# Antibody Fv design against a Micromonosporaceae flavin reductase

An isoleucine on a target helix sits between the heavy and light chains of the starting antibody, touched by both. The target is a flavin reductase from Micromonosporaceae, or possibly one domain of it. All structures here are computer models, and every effect on binding is predicted from them rather than measured.

Target sequence: MQSGHEPVRPKWNCRECGLEWPCEYARRELTADFVRFPTSFAIYMAHCYSQALHDSPSLEALPPDLWTRFMGWLPRS

Starting Fv: VH: QVQLVQSGAEVKKPGASVKVSCKVSGYSISDIGIHWVRQAPGKGLEWMGGFIKYLGSLIYAQKFQGRVTMTEDTSTDTAYMELSSLRSEDTAVYYCATFPLPDHIDIKEHPWGRGTLVTVSS VL: QSALTQPPSASGSPGQSVTISCTGTSSGIDDYDYFSWYQQHPGKAPKLMIYENNERPSGVPDRFSGSKSGNTASLTVSGLQAEDEADYYCSSFDARLAAFVFGTGTKVTVL

Co-folded model of the target and the binder:
């Protein structure tokens, strides 16, 4: 079903390509999976964002673009 | 049709805990995300948390993190909300509810329970 | 944290229209916010009137309509009737909080 471009916690890198998740391939698959469900898409990605915040070792170590990385690429209503 | 039947009113002392039940009929609770919302007398609605079934996740409002526990028993189709370390400010009507999500096309009415009054006497 | 802000009251005569605004102030919530509207009569549980900004559940009359522009949602009650006198709440999912939030509430009075 999935191409295997899933996140690996706690660093949230992509299992398949090693890049930051959501990688290019993950973004395409997620967009296709949620094409009819934009609210659910936003909730799903916000949930992932919240988990990534929790997995961070401290607030000072947070990447400054974490919100943009998880949420900033989503389709607009 | 889906109905949410809540347990009866409770009177508690400060520092105690309360556990409110919400029985789902007309659907299996495994298919319906139950959310909890409270309303203090004369005040607005306050979301406490809920299950998001398509994520398999439970989310608590930050205000209640550490004091609230929400659970479900699939054998009885019953959701529970337990709030600990009660204060007088926790006096409210507690509702269980289904929320309108775009992918919940099988639930037309999005019912709420009738509410459970919890009174915390100081 | 950001709230959904509503006017505290609104009023109209029977047959007129009333429009209630709901404005989000969260910097993390943009064009993909989807708003719901609830009606609550005294002593009763809230009832869903609008979801997905402008969709009506089965059994809600078409004189209730919703719209959204930016981070502001609107509920319009046209052909106002006595039974429309109630409290009205908007609701949305705040992605930055990972939480559902309710508006401050609007009491609608039918004169």
């Amino acid at each position: 079903m999935q191409s295997g471009h899933e996140p690996v916690r706690p660093k949230w890198n992509c299992r398949e390509c090693g890049l930051e998740w959501p990688c290019e391939y993950a973004r395409r698959e997620l967009t296709a999976d949620f094409v009819r469900f934009p609210t659910s898409f936003a909730i799903y990605m916000a949930h992932c964002y919240s988990q990534a915040l929790h997995d961070s070792p401290s607030l000072e170590a947070l990447p400054p673009d974490l919100w943009t990385r998880f949420m900033g690429w989503l389709p607009r209503s | 049709q889906v109905q949410l039947v809540q347990s009866g009113a409770e009177v508690k002392k400060p520092g105690a805990s309360v556990k409110v039940s919400c029985k789902v009929s007309g659907y299996s609770i495994s298919d319906i995300g139950i959310h909890w919302v409270r309303q203090a007398p004369g005040k607005g609605l306050e979301w406490m948390g809920g299950f998001i079934k398509y994520l398999g996740s439970l989310i608590y409002a930050q205000k209640f993190q550490g004091r609230v526990t929400m659970t479900e028993d699939t054998s009885t189709d019953t959701a529970y909300m337990e709030l600990s370390s009660l204060r007088s400010e926790d006096t409210a009507v507690y509702y269980c509810a289904t929320f309108p999500l775009p992918d919940h096309i099988d639930i037309k009415e999005h019912p709420w329970g009738r509410g459970t009054l919890v009174t915390v006497s100081s | 944290q950001s709230a959904l802000t509503q006017p505290p009251s609104a009023s109209g005569s029977p047959g007129q229209s009333v429009t209630i605004s709901c404005t989000g102030t969260s910097s993390g919530i943009d064009d993909y916010d989807y708003f719901s509207w609830y009606q609550q009569h005294p002593g009763k549980a809230p009832k869903l009137m609008i979801y997905e900004n402008n969709e009506r559940p089965s059994g809600v009359p078409d004189r209730f309509s919703g719209s959204k522009s930016g981070n502001t949602a609107s509920l319009t009650v046209s052909g106002l009737q006595a039974e429309d006198e109630a409290d009205y709440y908007c609701s949305s999912f705040d992605a930055r909080l990972a939480a559902f939030v309710f508006g401050t509430g609007t009491k609608v009075t039918v004169l």

Numbering is sequential along each chain. Binder residues are marked heavy or light, and unmarked residues belong to the target. Each trial is compared with the template, the best design so far.

Trial 1. Heavy Y54→F is paired with light D31→A. The CDR-H2 tyrosine rests on S40 and I43, while the CDR-L1 aspartate touches R76 and hydrogen-bonds to S77. The pair makes predicted binding essentially no different. Phenylalanine keeps the tyrosine's contacts, alanine only grazes W67, and heavy P102 gains S40. Neither the hydroxyl nor the aspartate seems essential.

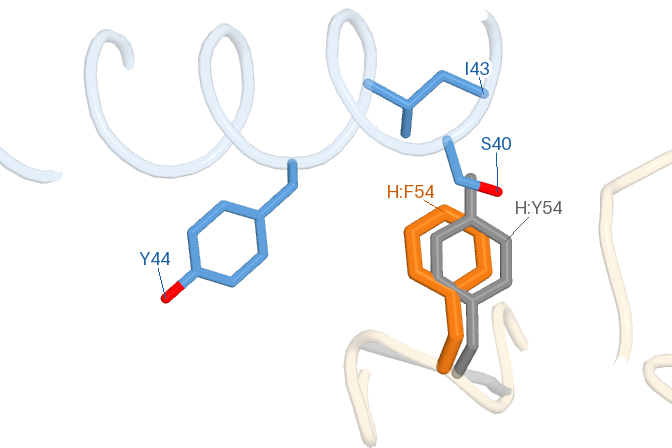
Heavy Y54→F beside S40, I43 and Y44, with the old side chain gray, the new one orange and target residues blue. Each close-up shows one of several predicted models, with close polar atoms joined by dashes; some don't hold up in repeat predictions, and the text doesn't count them.

Trial 2. Light F100→G replaces a CDR-L3 ring that lies against I43. Basically, this pushes predicted binding sharply downward. The variant yields no reliable bound structure. Glycine probably leaves a hydrophobic gap and may also make the loop more flexible.

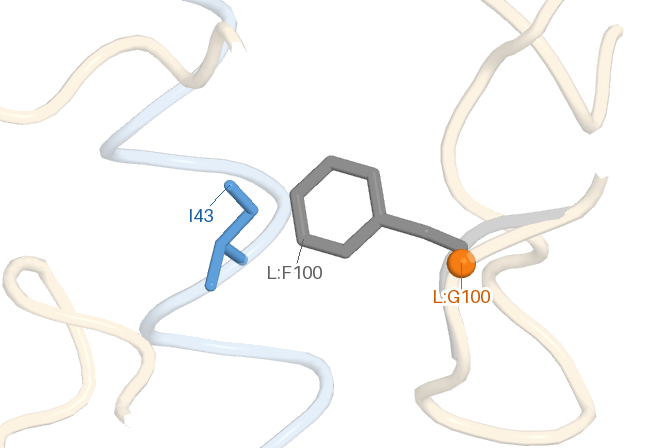
Light F100→G near I43, with the variant overlaid on the template's pose.

Trial 3. Light F100→L puts an aliphatic side chain at the same contact with I43. If we introduce it, the prediction is looser binding, though the drop is smaller than with glycine. Again the pose is uncertain. The ordering suggests that hydrophobic bulk helps but does not fully substitute for the flat ring.

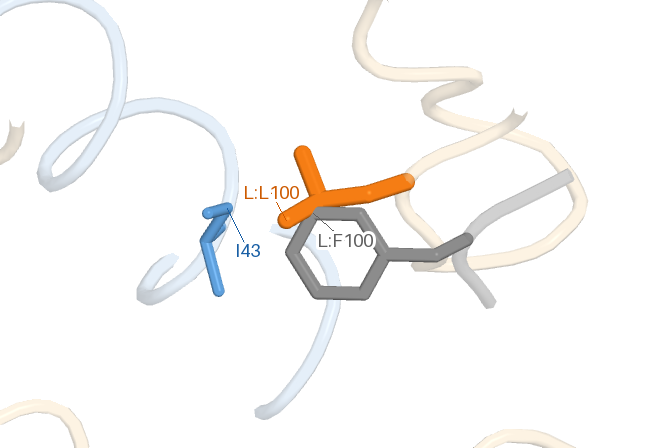
Light F100→L near I43.

Trial 4. Light D33→T removes a CDR-L1 charge that only brushes S77. The replacement leaves predicted binding about unchanged. Threonine is just as distant, so this position apparently contributes little in the current pose.

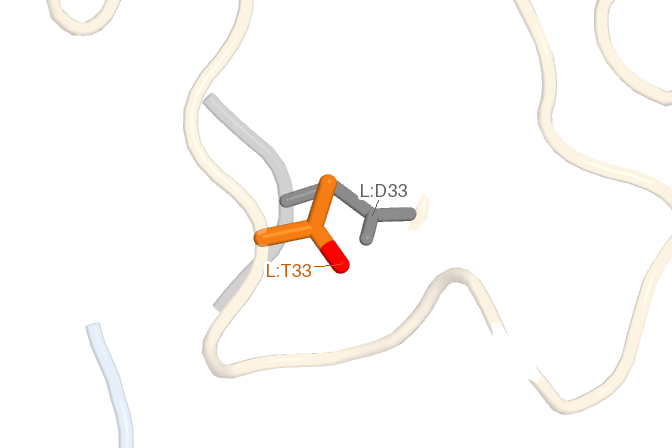
Light D33→T, with no target residue close enough to be drawn.

Trial 5. Heavy Y54→N and heavy P102→N put amides in place of the ring on S40 and I43 and the CDR-H3 proline on T39. In that event, affinity will probably stay put. Heavy N54 hydrogen-bonds to S40, and heavy N102 leans on F37. Backbone hydrogen bonds also appear between heavy L101 and S40 and between light D33 and S77, perhaps offsetting the lost packing.

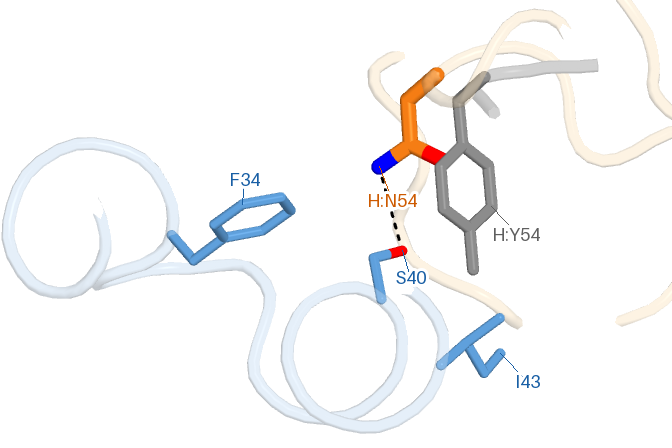
Heavy Y54→N beside F34, S40 and I43.

Trial 6. Heavy S57→Y replaces a hydrogen-bond partner of H47, and light D31→W replaces the aspartate beside R76 and S77. If both are made, predicted binding is comparable. The tyrosine lies against Y44 and H47, and the tryptophan spreads over A42, L74, P75 and R76. The added surface may merely repay the lost hydrogen bonds.

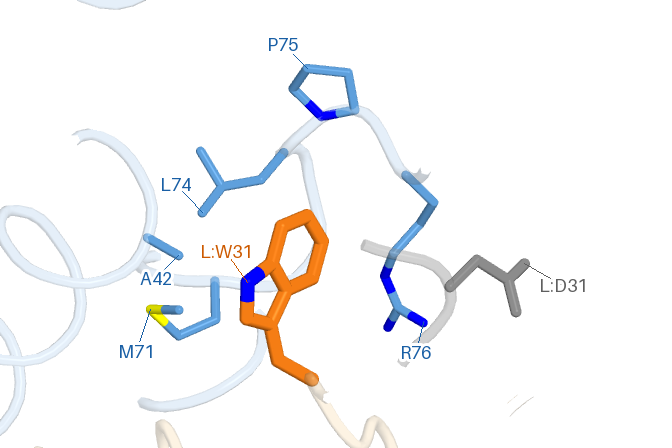
Light D31→W among A42, M71, L74, P75 and R76, with the old binder overlaid on the new pose.

Trial 7. Light F93→R exchanges a CDR-L3 ring on I43 and A46 for a positive charge. This makes predicted binding much weaker, and no dependable pose emerges. The likely cost is burying a charge against nonpolar side chains that cannot compensate for its lost water.

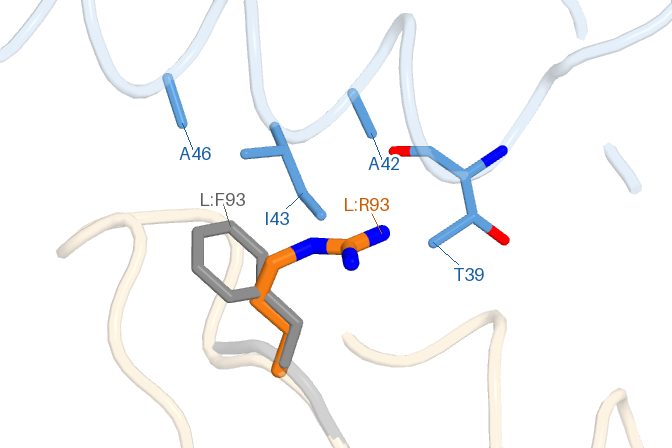
Light F93→R near T39, A42, I43 and A46, overlaid on the template's pose.

Trial 8. Heavy Y54→F, at the contact with S40 and I43, comes with light Y34→H, where the CDR-L1 tyrosine touches P38, T39 and S77. Basically, the pair moves predicted binding nowhere. Phenylalanine additionally reaches Y44. Histidine loses S77 but stays on P38 and T39 and hydrogen-bonds to the P38 backbone, so a smaller polar ring seems adequate.

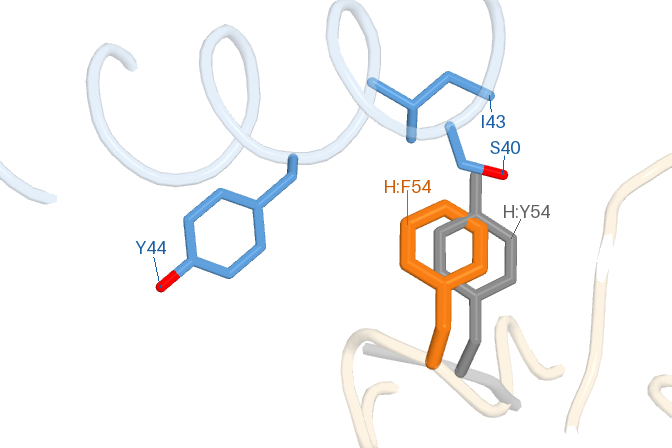
Heavy Y54→F beside S40, I43 and Y44.

Trial 9. Light Y32→W enlarges the CDR-L1 ring on A42 and M71, while light Y34→N removes the one on P38, T39 and S77. If we introduce both, we can expect looser binding. The complex cannot be modelled with confidence. Crowding by tryptophan or lost packing at the asparagine could be responsible, and the trial cannot separate them.

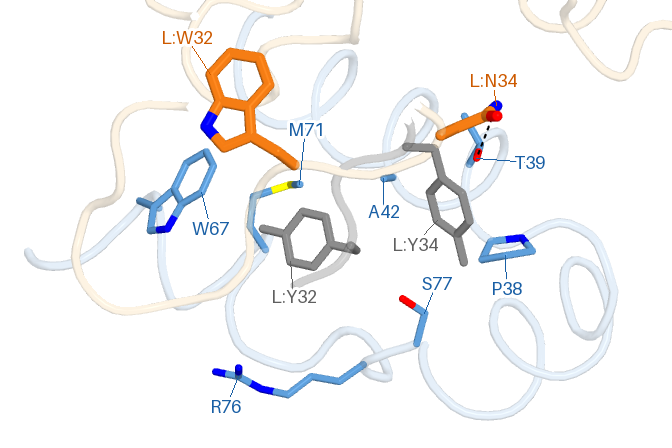
Light Y32→W and light Y34→N near P38, T39, A42, W67, M71 and S77.

Trial 10. Light A98→M lengthens a CDR-L3 side chain that scarcely reaches S50. The replacement greatly strengthens predicted binding and becomes the template. Methionine settles on A46 and H47, its flexible nonpolar chain probably filling space that alanine leaves empty. Elsewhere, light D33 engages R76 and S77, heavy P102 gains S40, and light Y34 loses T39.

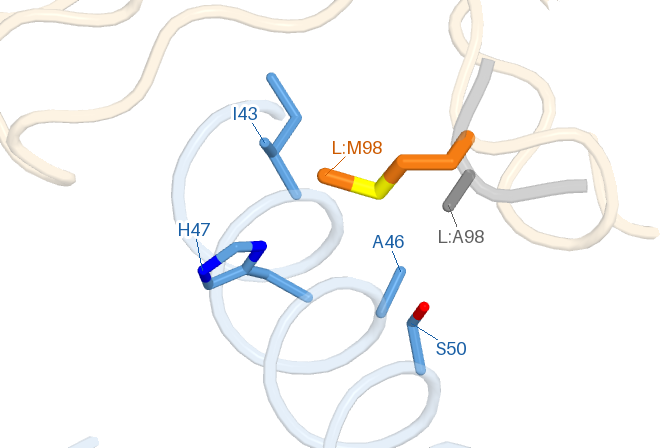
Light A98→M beside I43, A46, H47 and S50.

Trial 11. Heavy L101→Y enlarges a CDR-H3 residue on I43. It comes with light E52→M in CDR-L2, where glutamate touches P38 and hydrogen-bonds to the side chain and backbone of T39. With this pair, affinity will probably decrease. Tyrosine covers T39 and I43, but methionine retains only P38, and light F93 leaves A42. The missing hydrogen bonds are a plausible cause, although the tyrosine may share the responsibility.

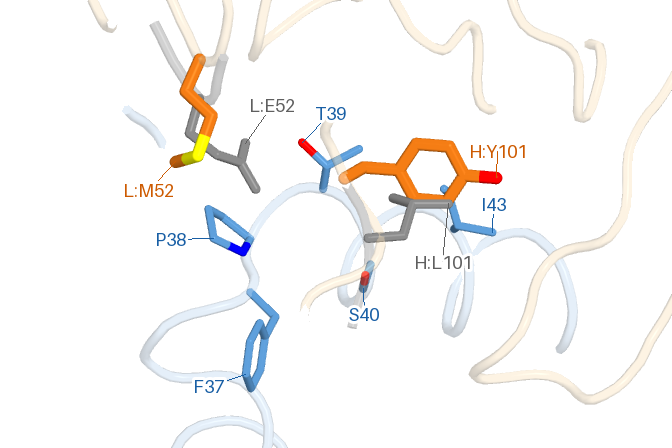
Light E52→M and heavy L101→Y around F37, P38, T39, S40 and I43.

Trial 12. Light D33→H replaces an aspartate that now lies against R76 and hydrogen-bonds to S77. If it is made, binding is likely to be poorer. Histidine hardly touches S77, and a new salt bridge from light D31 to R76 does not make up the loss. Threonine was tolerated when this position was barely engaged, so aspartate's value may depend on the contacts it has since acquired.

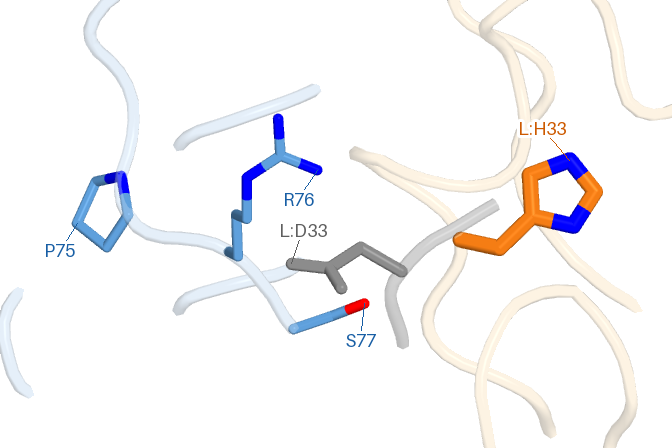
Light D33→H near P75, R76 and S77.

Trial 13. Heavy Y54→F is combined with heavy L101→S. The tyrosine now touches F34, S40 and I43 and hydrogen-bonds to the S40 backbone, while the leucine rests on I43. The pair makes predicted binding stronger, and both replacements enter the template. Phenylalanine adds Y44, and serine only skims F37 and S40. Heavy I105 gains F37, and light M98 reaches I43. The smaller serine may let its neighbors settle closer, but neither replacement is tested alone.

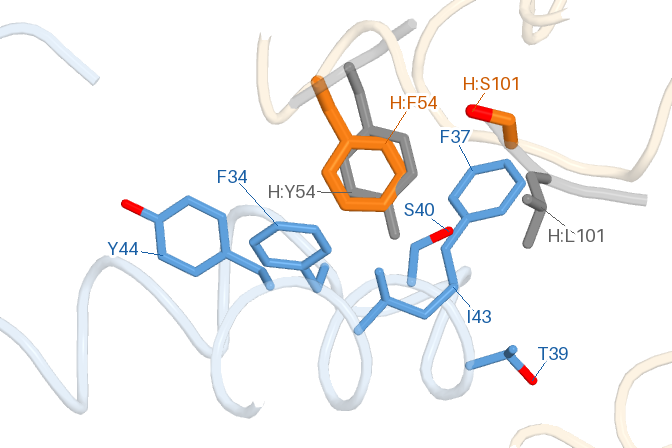
Heavy Y54→F and heavy L101→S among F34, F37, S40, I43 and Y44.

Trial 14. Heavy I105→N makes a CDR-H3 contact with F37 polar. Basically, predicted binding holds level, and the template stays. Asparagine still lies against F37, and light D30 forms a salt bridge with R76. This contact does not appear to require a hydrophobic side chain.

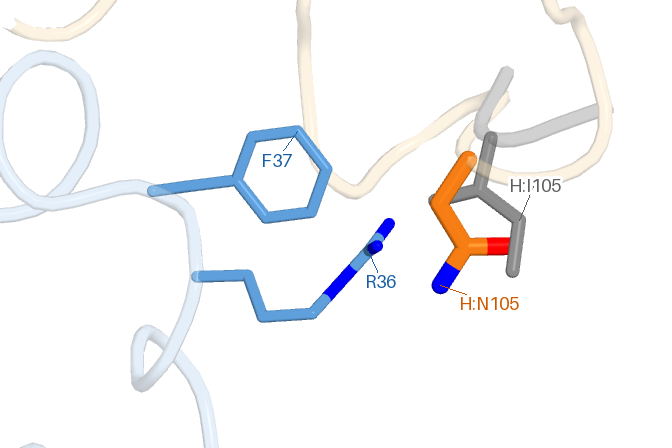
Heavy I105→N beside R36 and F37.

Trial 15. Heavy P102→Y replaces the proline on F37 and S40, and light A95→Y replaces a CDR-L3 alanine on W67. If we introduce both, the prediction is much looser binding. Heavy Y102 reaches target residues D33, F34 and F37, while light Y95 covers A42, A46, W67 and M71. However, light F93 loses A42 and A46, and light Y34 loses its hydrogen bond to S77. One or both rings may be displacing more useful contacts.

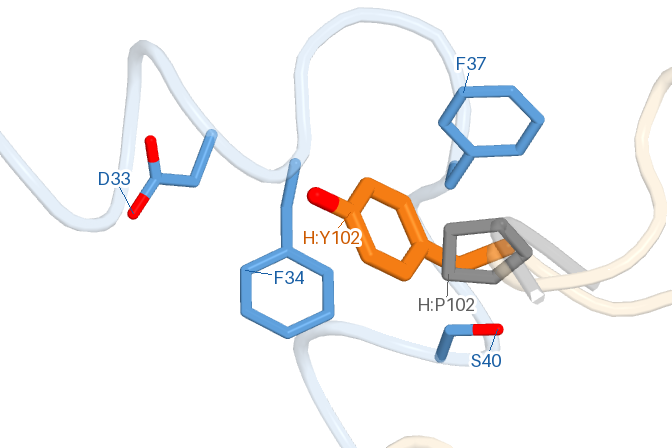
Heavy P102→Y beside target residues D33, F34, F37 and S40.

Trial 16. Light D31→I changes a residue that now has no steady target contact. Light Y34→L accompanies it, replacing a ring that touches P38 and S77 and hydrogen-bonds to the S77 backbone. The pair greatly weakens predicted binding. Isoleucine grazes W67 and R76, and leucine sits on P38 and T39. Light D33 also loses its bond to S77, and heavy P102 and heavy I105 leave F37. Since other replacements of light D31 were tolerated, losing the polar ring is the likelier cause, though this is unproven.

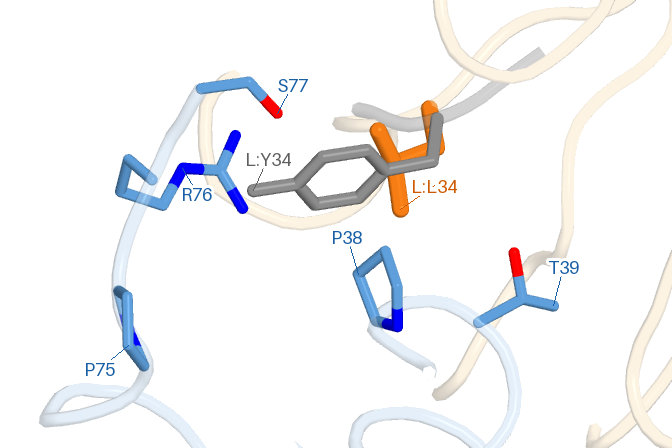
Light Y34→L near P38, T39, P75, R76 and S77.

Trial 17. Light F93→Y adds a hydroxyl to the ring on A42, I43 and A46. With this replacement, affinity will probably stay about the same, and the template is retained. Tyrosine keeps A42 and I43 but loses A46, while light D33 releases R76 and light M98 trades I43 for S50. Set against the arginine result, this suggests that an uncharged ring is what matters.

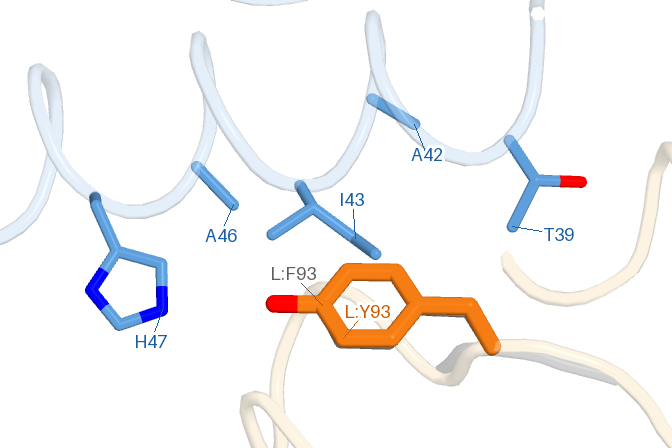
Light F93→Y beside T39, A42, I43, A46 and H47.

The best design is the one from trial 13, carrying light A98→M, heavy Y54→F and heavy L101→S. It is predicted to bind far better than the start, with a confidently modelled interface.

Final Fv: VH: QVQLVQSGAEVKKPGASVKVSCKVSGYSISDIGIHWVRQAPGKGLEWMGGFIKFLGSLIYAQKFQGRVTMTEDTSTDTAYMELSSLRSEDTAVYYCATFPSPDHIDIKEHPWGRGTLVTVSS VL: QSALTQPPSASGSPGQSVTISCTGTSSGIDDYDYFSWYQQHPGKAPKLMIYENNERPSGVPDRFSGSKSGNTASLTVSGLQAEDEADYYCSSFDARLMAFVFGTGTKVTVL

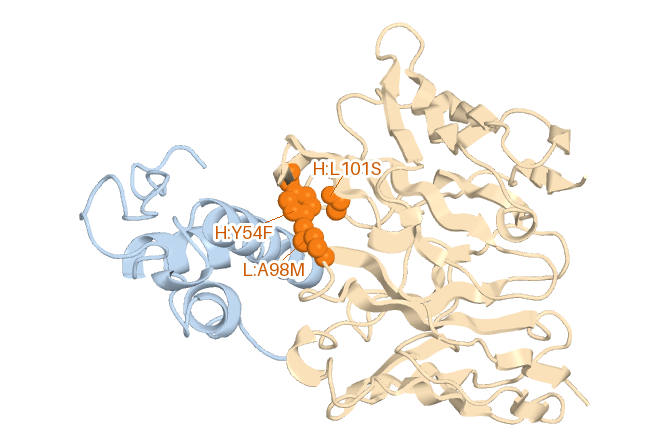
The final complex, with the target pale blue, the binder pale orange and side chains that differ from the start as orange spheres.

The predictions favor a hydrophobic enclosure around I43 and its helix. CDR-L3 supplies the best-supported parts: phenylalanine at light 100, phenylalanine or tyrosine at light 93, and methionine at light 98 reaching A46 and H47. Heavy I52, heavy F54 and heavy L55 complete the enclosure, with a small serine at heavy 101 favored in combination with heavy F54.

Around that core, the predictions favor polar partners: aspartate at light 33 for R76 and S77 and, on evidence from paired replacements, glutamate at light 52 for T39 and a hydrogen-bonding ring at light 34 beside P38. Heavy 57, heavy 105 and light 31 appear more permissive. The changes to avoid are a positive charge at light 93, loss of the ring at light 100, and tyrosines at heavy 102 and light 95 together. Added bulk seems to pay where it fills open space and leaves the core contacts in place.